Side-chain edits in a nanobody designed against a phage glutaredoxin-related protein

The target was a glutaredoxin-related protein from unclassified Caudoviricetes, possibly a single domain of it: MFKIYGRNGCSSCVQAKALLESKGIPLEYLSIGKDYDLQKFMSFNPSHKTFPLITRVVEGVEKYVGGLTELKEILK

The starting binder was a 124-residue nanobody: QVQLVESGGGSVQAGGSLRLSCAASGSISDLVLLAWFRQAPGKGREGVAVIEGTTRYADAVKGRFTISQDNAKNTLYLQMNSLKPEDTAMYYCAAALLVDEGGDRLRESSYSYWGQGTQVTVSS

Modelled complex:
Amino acid sequence: MFKIYGRNGCSSCVQAKALLESKGIPLEYLSIGKDYDLQKFMSFNPSHKTFPLITRVVEGVEKYVGGLTELKEILK
Amino acid sequence: QVQLVESGGGSVQAGGSLRLSCAASGSISDLVLLAWFRQAPGKGREGVAVIEGTTRYADAVKGRFTISQDNAKNTLYLQMNSLKPEDTAMYYCAAALLVDEGGDRLRESSYSYWGQGTQVTVSS
Repeated sequence: MFKIYGRNGCSSCVQAKALLESKGIPLEYLSIGKDYDLQKFMSFNPSHKTFPLITRVVEGVEKYVGGLTELKEILK
Repeated sequence: QVQLVESGGGSVQAGGSLRLSCAASGSISDLVLLAWFRQAPGKGREGVAVIEGTTRYADAVKGRFTISQDNAKNTLYLQMNSLKPEDTAMYYCAAALLVDEGGDRLRESSYSYWGQGTQVTVSS
């Protein structure tokens, strides 16, 4: 399962969601200010300052993936 | 939280110069995007100049306006030279901690923090 940490009005966030849905991959879509805060966003990788921020949950462990570009590479 | 306060607006004759300042309450070195926007009467708010490592400008102001920052003073600047009546607008300082991957840095939707604005009036 993947988690998408995005914001309202983020085109690349919508693209990440659509990519996972097109492949039938389980996902959770989260919006900053509604579902999580900036502190949570920064906790994964302080150098990652773009929406979306994507993680993968495997056996209850959440691991940082990257943004839309990195997600596309993983799913090739 | 970041609070932004603009100053330095005023009235000037065409061909003149003004320097706008934007004081920030948080450290501007932690911000990904810093920008100036402007809104003329009856028009939408448009991007004028952006700094994100490098500088970018709207075509209408290239060669006349310069965006810069002074991290020690926690201040963003807009130097406006060769002013024209078309530059008359309310000028806003804007900032963002996070940006959309592939997003347009001159669009107002890319910015989370805004000042209240400072008026620039350029007379013929």

Residues are numbered sequentially along each chain, not by an antibody scheme. The target site comprised Ser11, Ser12, Leu38, Phe41, Met42, Leu68, Thr69 and Glu70 in helices, and Arg7, Gly9, Cys10, Ile32, Lys49, Thr50, Phe51, Pro52 and Gly67 in loops. The nanobody approached it mainly through residues 98 to 101 of CDR3, while Val32 of CDR1 rested against target Lys49.

All structures and binding changes were computed, and none was measured. Each design was made from, and compared with, the best one so far, called the reference. Edited residues always belong to the binder.

(1) Following Val32Asp, Asp100Tyr and Glu101Met, predicted affinity turned out much lower. Asp100 had formed a salt bridge with target Arg7 and packed against Cys10. Glu101 had hydrogen-bonded to target Ser12, Phe51, Leu68 and Thr69, although it lay near the like charge of Glu70. No reliable binding arrangement emerged. Losing both carboxylates was a plausible cause, but the charge placed at position 32 could also have contributed.

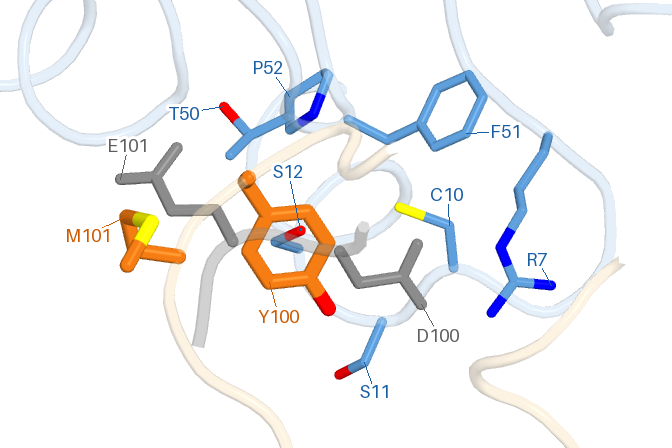
Glu101Met and Asp100Tyr laid onto the earlier design's pose near target Arg7, Cys10 and Ser12, with old side chains gray, new ones orange and target residues blue. The close-ups each come from a single predicted structure, whose polar contacts are dashed; the text goes by what most predictions agree on, which may be fewer bonds.

(2) Asp100Gly was classed by prediction as strongly affinity-reducing, and the complex could not be modelled with confidence. Glycine offered neither a charge for target Arg7 nor a side chain for Cys10, and may also have loosened the loop. This single edit suggested that Asp100 was an anchor.

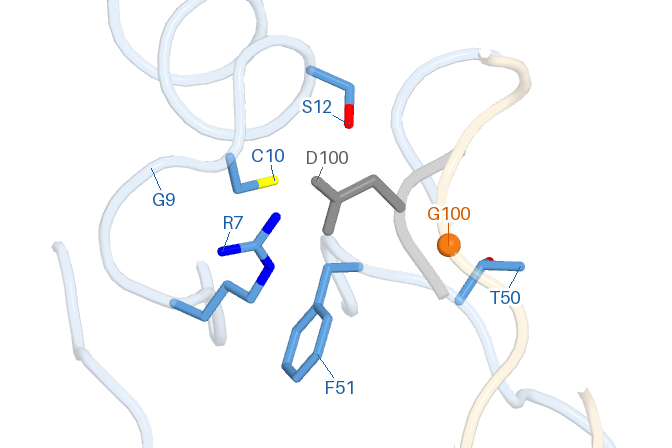
Asp100Gly laid onto the earlier design's pose near target Arg7 and Cys10.

(3) With Leu98Trp, Glu101Val and Ser109Asp, recognition of the target was expected to deteriorate sharply. Leu98 had nestled among target Leu38, Phe41, Lys49 and Phe51, whereas Ser109 had only grazed Arg7. The binder's placement became uncertain. Tryptophan may have crowded the largely hydrophobic patch, and valine could not reproduce the side-chain hydrogen bonds of Glu101.

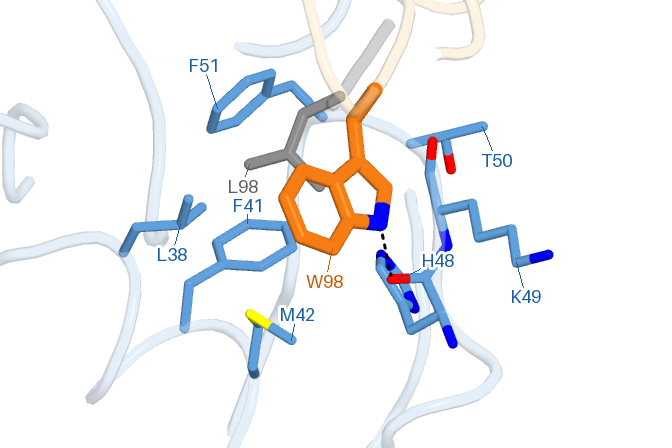
Leu98Trp beside target Leu38, Phe41, Lys49 and Phe51.

(4) The binder was changed by Asp30Tyr, Leu98Ser and Glu101Phe, and a severe impairment of binding was predicted. Again no dependable pose was found. Asp30 in CDR1 had merely brushed target Lys49, so the likelier causes were the other two edits, which put a small polar group on the hydrophobic patch and an aromatic ring among hydrogen-bonding partners.

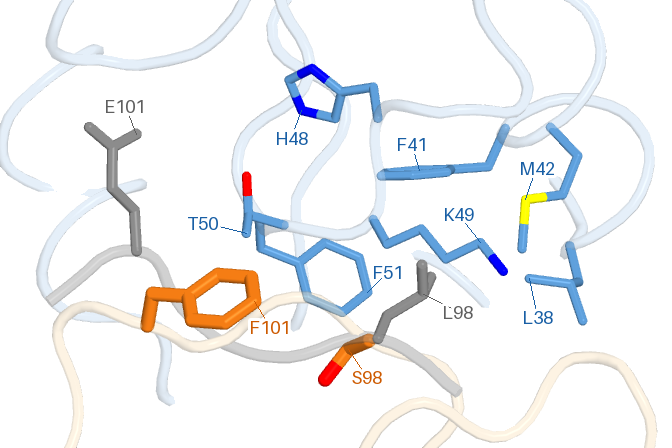
Glu101Phe and Leu98Ser laid onto the earlier design's pose, with target Leu38, Phe41, Lys49 and Phe51.

(5) Computed affinity following Leu31Phe turned out higher. Neither side chain at this CDR1 position kept a steady contact with the target, so the contacts did not explain the gain. This design became the reference.

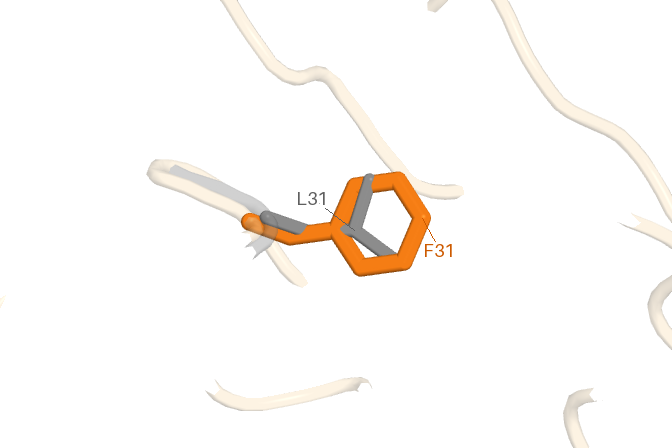
Leu31Phe, with no target residue close enough to be drawn.

(6) The combination of Leu97Met, Val99Gln and Asp100Tyr was predicted to be strongly affinity-reducing and gave no trustworthy pose. Leu97 had lightly touched target Leu38 and Lys49. Val99 had bonded backbone to backbone with target Lys49 and Phe51, which glutamine could in principle also do. Loss of the Asp100 salt bridge was therefore the main suspect.

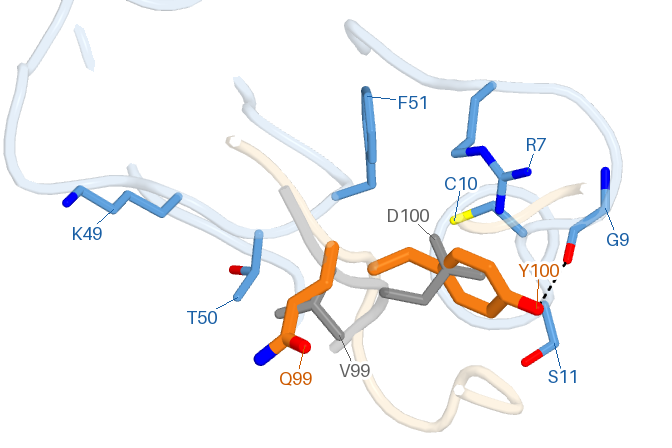
Asp100Tyr and Val99Gln near target Arg7, Cys10, Lys49 and Phe51.

(7) Once Asp100Val and Glu101Asn were made, modelled recognition deteriorated greatly, and the binder could not be placed reliably. Valine could not pair with target Arg7. Asparagine was polar, but perhaps too short to reach target Leu68 and Thr69 as glutamate had.

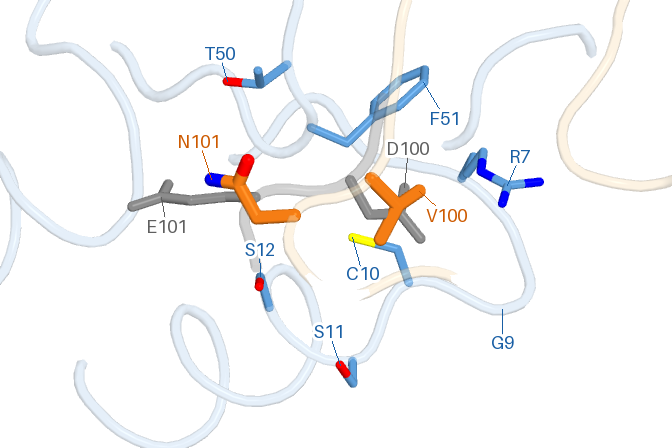
Glu101Asn and Asp100Val near target Arg7, Cys10 and Ser12.

(8) The binder next received Val32Ala, Leu97Tyr and Leu106Phe, with a predicted enhancement of binding. Tyr97 packed against target Leu38, which leucine had only skimmed, and Ala32 preserved the contact with target Lys49. Binder Asp30 gained a backbone hydrogen bond to that lysine, while position 106 remained without steady contact. The aromatic ring plausibly extended the hydrophobic interface, although no edit could be credited separately. All three entered the reference.

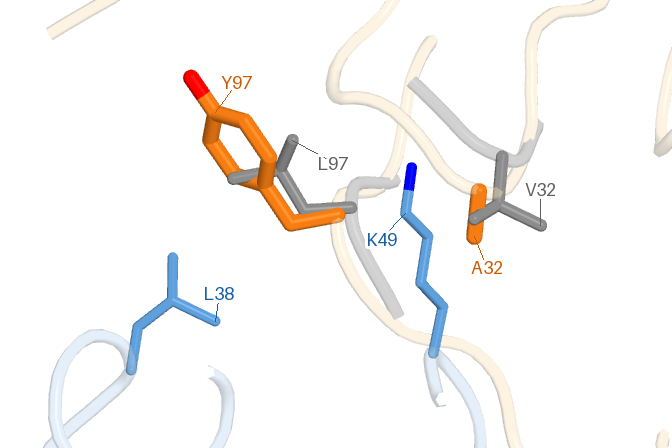
Leu97Tyr and Val32Ala beside target Leu38 and Lys49.

(9) After Leu98Trp and Asp100Gly, expected affinity was far lower, and no convincing complex was obtained. Both the leucine's hydrophobic fit and the salt bridge to target Arg7 had been given up. Since Asp100Gly alone had been similarly damaging, little could be inferred about tryptophan.

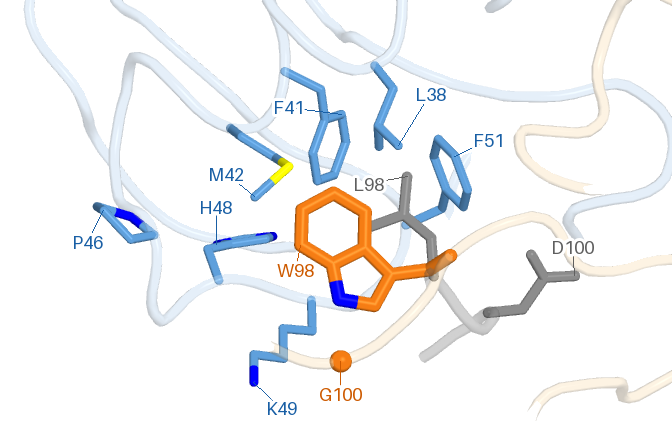
Leu98Trp and Asp100Gly, with target Leu38, Phe41, Lys49 and Phe51.

(10) Ser29Ala, Ala32Glu and Val99Trp were together computed to be strongly affinity-reducing. Glu32 formed a salt bridge with target Lys49, and Trp99 kept the backbone bonds while adding packing against target Thr50. However, position 29 lost its faint contact with Lys49, and binder Asp30 lost its hydrogen bond to it. The larger side chains may have displaced CDR1, though the contacts scarcely accounted for so large a loss.

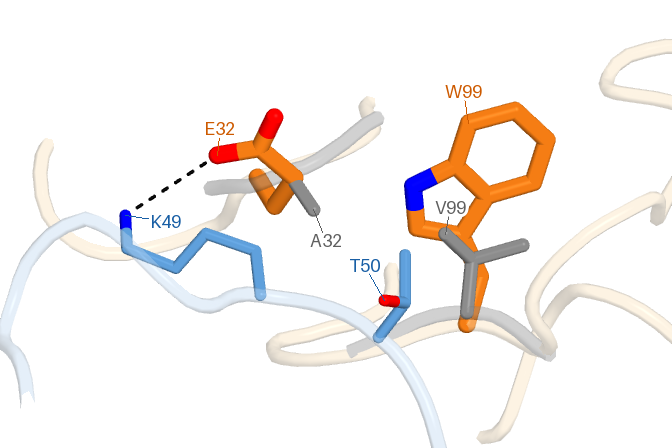
Val99Trp and Ala32Glu beside target Lys49 and Thr50.

(11) With Gly102Asn and Arg107Ser, recognition was predicted to improve. Glycine had made no steady contact, but Asn102 hydrogen-bonded to target Ser12 through both backbone and side chain, while binder Glu101 gave up its own bond to that serine. Position 107 stayed clear of the target. A small amide suited to the serine was the likelier source of the gain, but it was not tested alone. Both edits joined the reference.

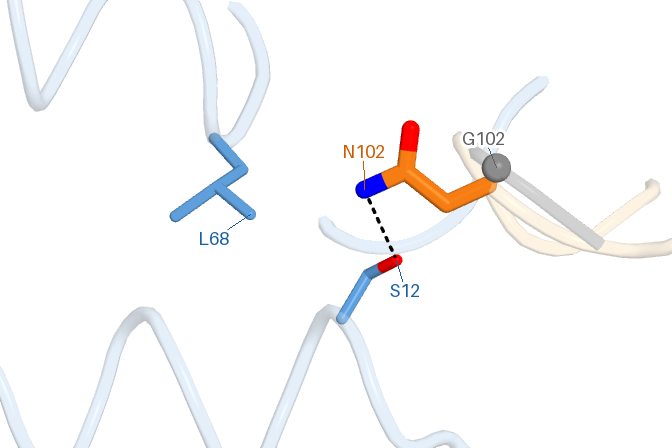
Gly102Asn beside target Ser12 and Leu68.

(12) The binder was changed by Asp100Val alone, and modelled binding was impaired. Valine retained the packing against target Cys10 but lost the salt bridge to Arg7, suggesting that packing could not substitute for charge. Binder Ser29 also lost a backbone hydrogen bond that it had by then formed with target Lys49, and contact with target Ser12 reverted from Asn102 to Glu101.

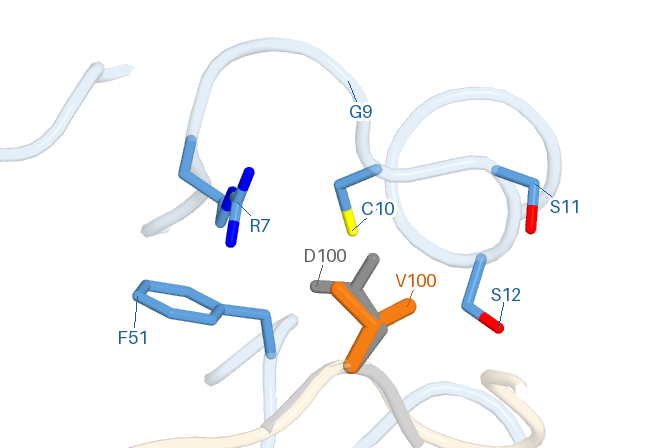
Asp100Val near target Arg7, Cys10 and Ser12.

(13) Predicted affinity following Tyr97Glu and Arg105Leu turned out lower. Glu97 still lay against target Leu38, but a carboxylate was presumably a poorer partner for leucine than an aromatic ring. Position 105 lost its slight contact with target Thr50. The hydrogen bonds of binder Ser29 and Asn102 vanished as in design 12, suggesting that they were easily disturbed.

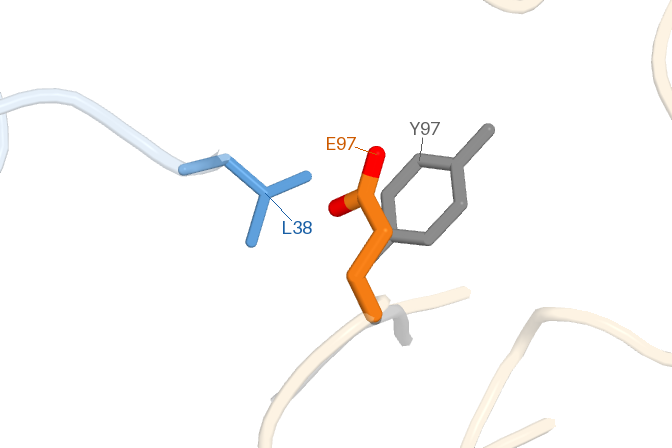
Tyr97Glu beside target Leu38.

(14) Gly53Asp with Asn102Tyr was scored as affinity-reducing in the model. Position 53, in CDR2, made no steady contact in either form. Tyr102 kept the backbone bond to target Ser12 and reached target Leu68 and Thr69, but lost the side-chain bond to the serine. That bond may have been worth more than the new contacts, unless Asp53 acted indirectly.

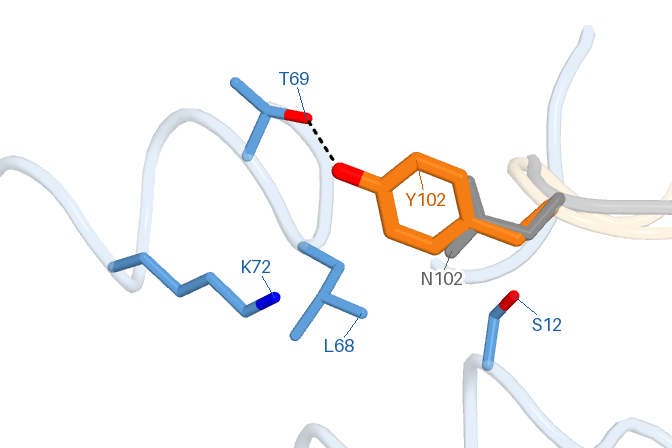
Asn102Tyr beside target Ser12, Leu68 and Thr69.

(15) Under Phe31Pro, Tyr97Gly and Leu98Trp, recognition was expected to deteriorate markedly. Trp98 kept the leucine's partners and added target Met42, binder Asp30 formed a salt bridge with target Lys49, and binder Glu101 met target Gly67. Against this, Gly97 abandoned target Leu38, binder residues 29, 31 and 32 lost contacts with Lys49, and Asn102 lost its side-chain bond to Ser12. Proline and glycine may have reshaped the two loops, so tryptophan could not be judged separately.

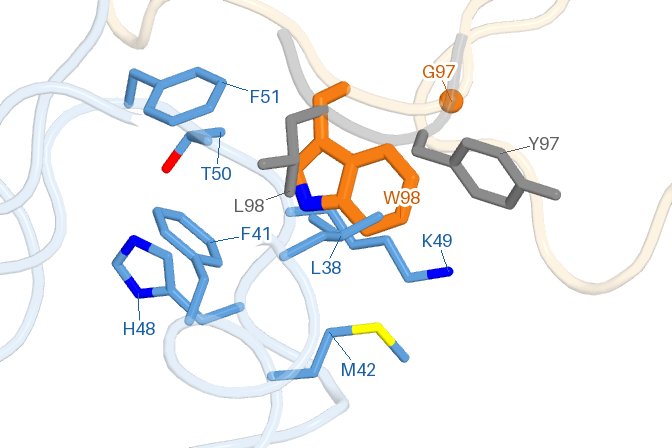
Leu98Trp and Tyr97Gly beside target Leu38, Phe41, Met42 and Lys49.

(16) The binder was changed by Leu98Thr and Asp100Glu, and a large impairment of binding was computed. The shorter threonine still met target Phe41, Lys49 and Phe51 but no longer reached Leu38. Glu100 packed against target Cys10 yet formed no salt bridge with Arg7, implying that side-chain length mattered as well as charge. Binder Asn102 also lost its backbone bond to target Ser12.

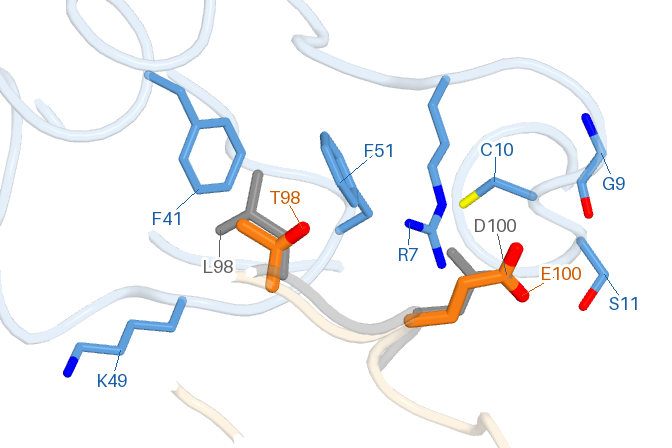
Leu98Thr and Asp100Glu near target Arg7, Cys10, Phe41 and Phe51.

The best design overall was design 11, which carried Leu31Phe, Val32Ala, Leu97Tyr, Gly102Asn, Leu106Phe and Arg107Ser. It was predicted to bind far better than the starting nanobody, through a confidently modelled interface.

Its sequence was: QVQLVESGGGSVQAGGSLRLSCAASGSISDFALLAWFRQAPGKGREGVAVIEGTTRYADAVKGRFTISQDNAKNTLYLQMNSLKPEDTAMYYCAAAYLVDENGDRFSESSYSYWGQGTQVTVSS

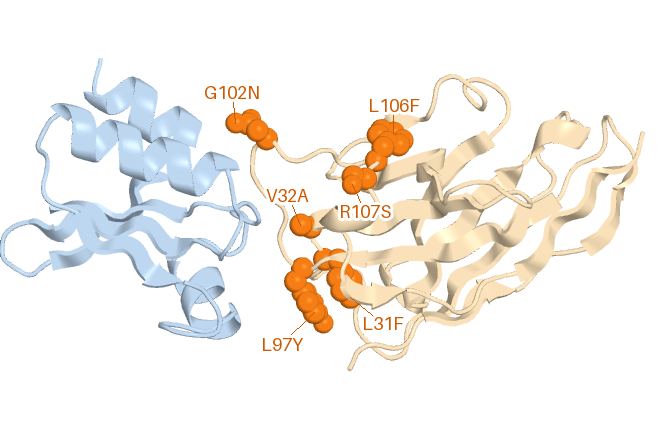
The whole final complex, with the target pale blue, the binder pale orange and side chains that differ from the start as orange spheres.

The predictions favored preserving the centre of CDR3. This meant leucine at 98 for the patch of target Leu38, Phe41, Lys49 and Phe51, valine at 99 with its backbone paired to target Lys49 and Phe51, aspartate at 100 for target Arg7, and glutamate at 101 for target Leu68 and Thr69. The evidence was firmest for Asp100, the only one of these edited alone.

Around this centre, the favored designs had an aromatic residue at 97 against target Leu38, a small amide at 102 for target Ser12, and phenylalanine at 31. A small side chain at 32 accompanied CDR1 backbone bonds to target Lys49. The predictions disfavored designs that removed either central carboxylate, lengthened Asp100, resized Leu98 or stripped the ring from position 97, and extra contacts from bulkier side chains did not rescue designs that lost established ones.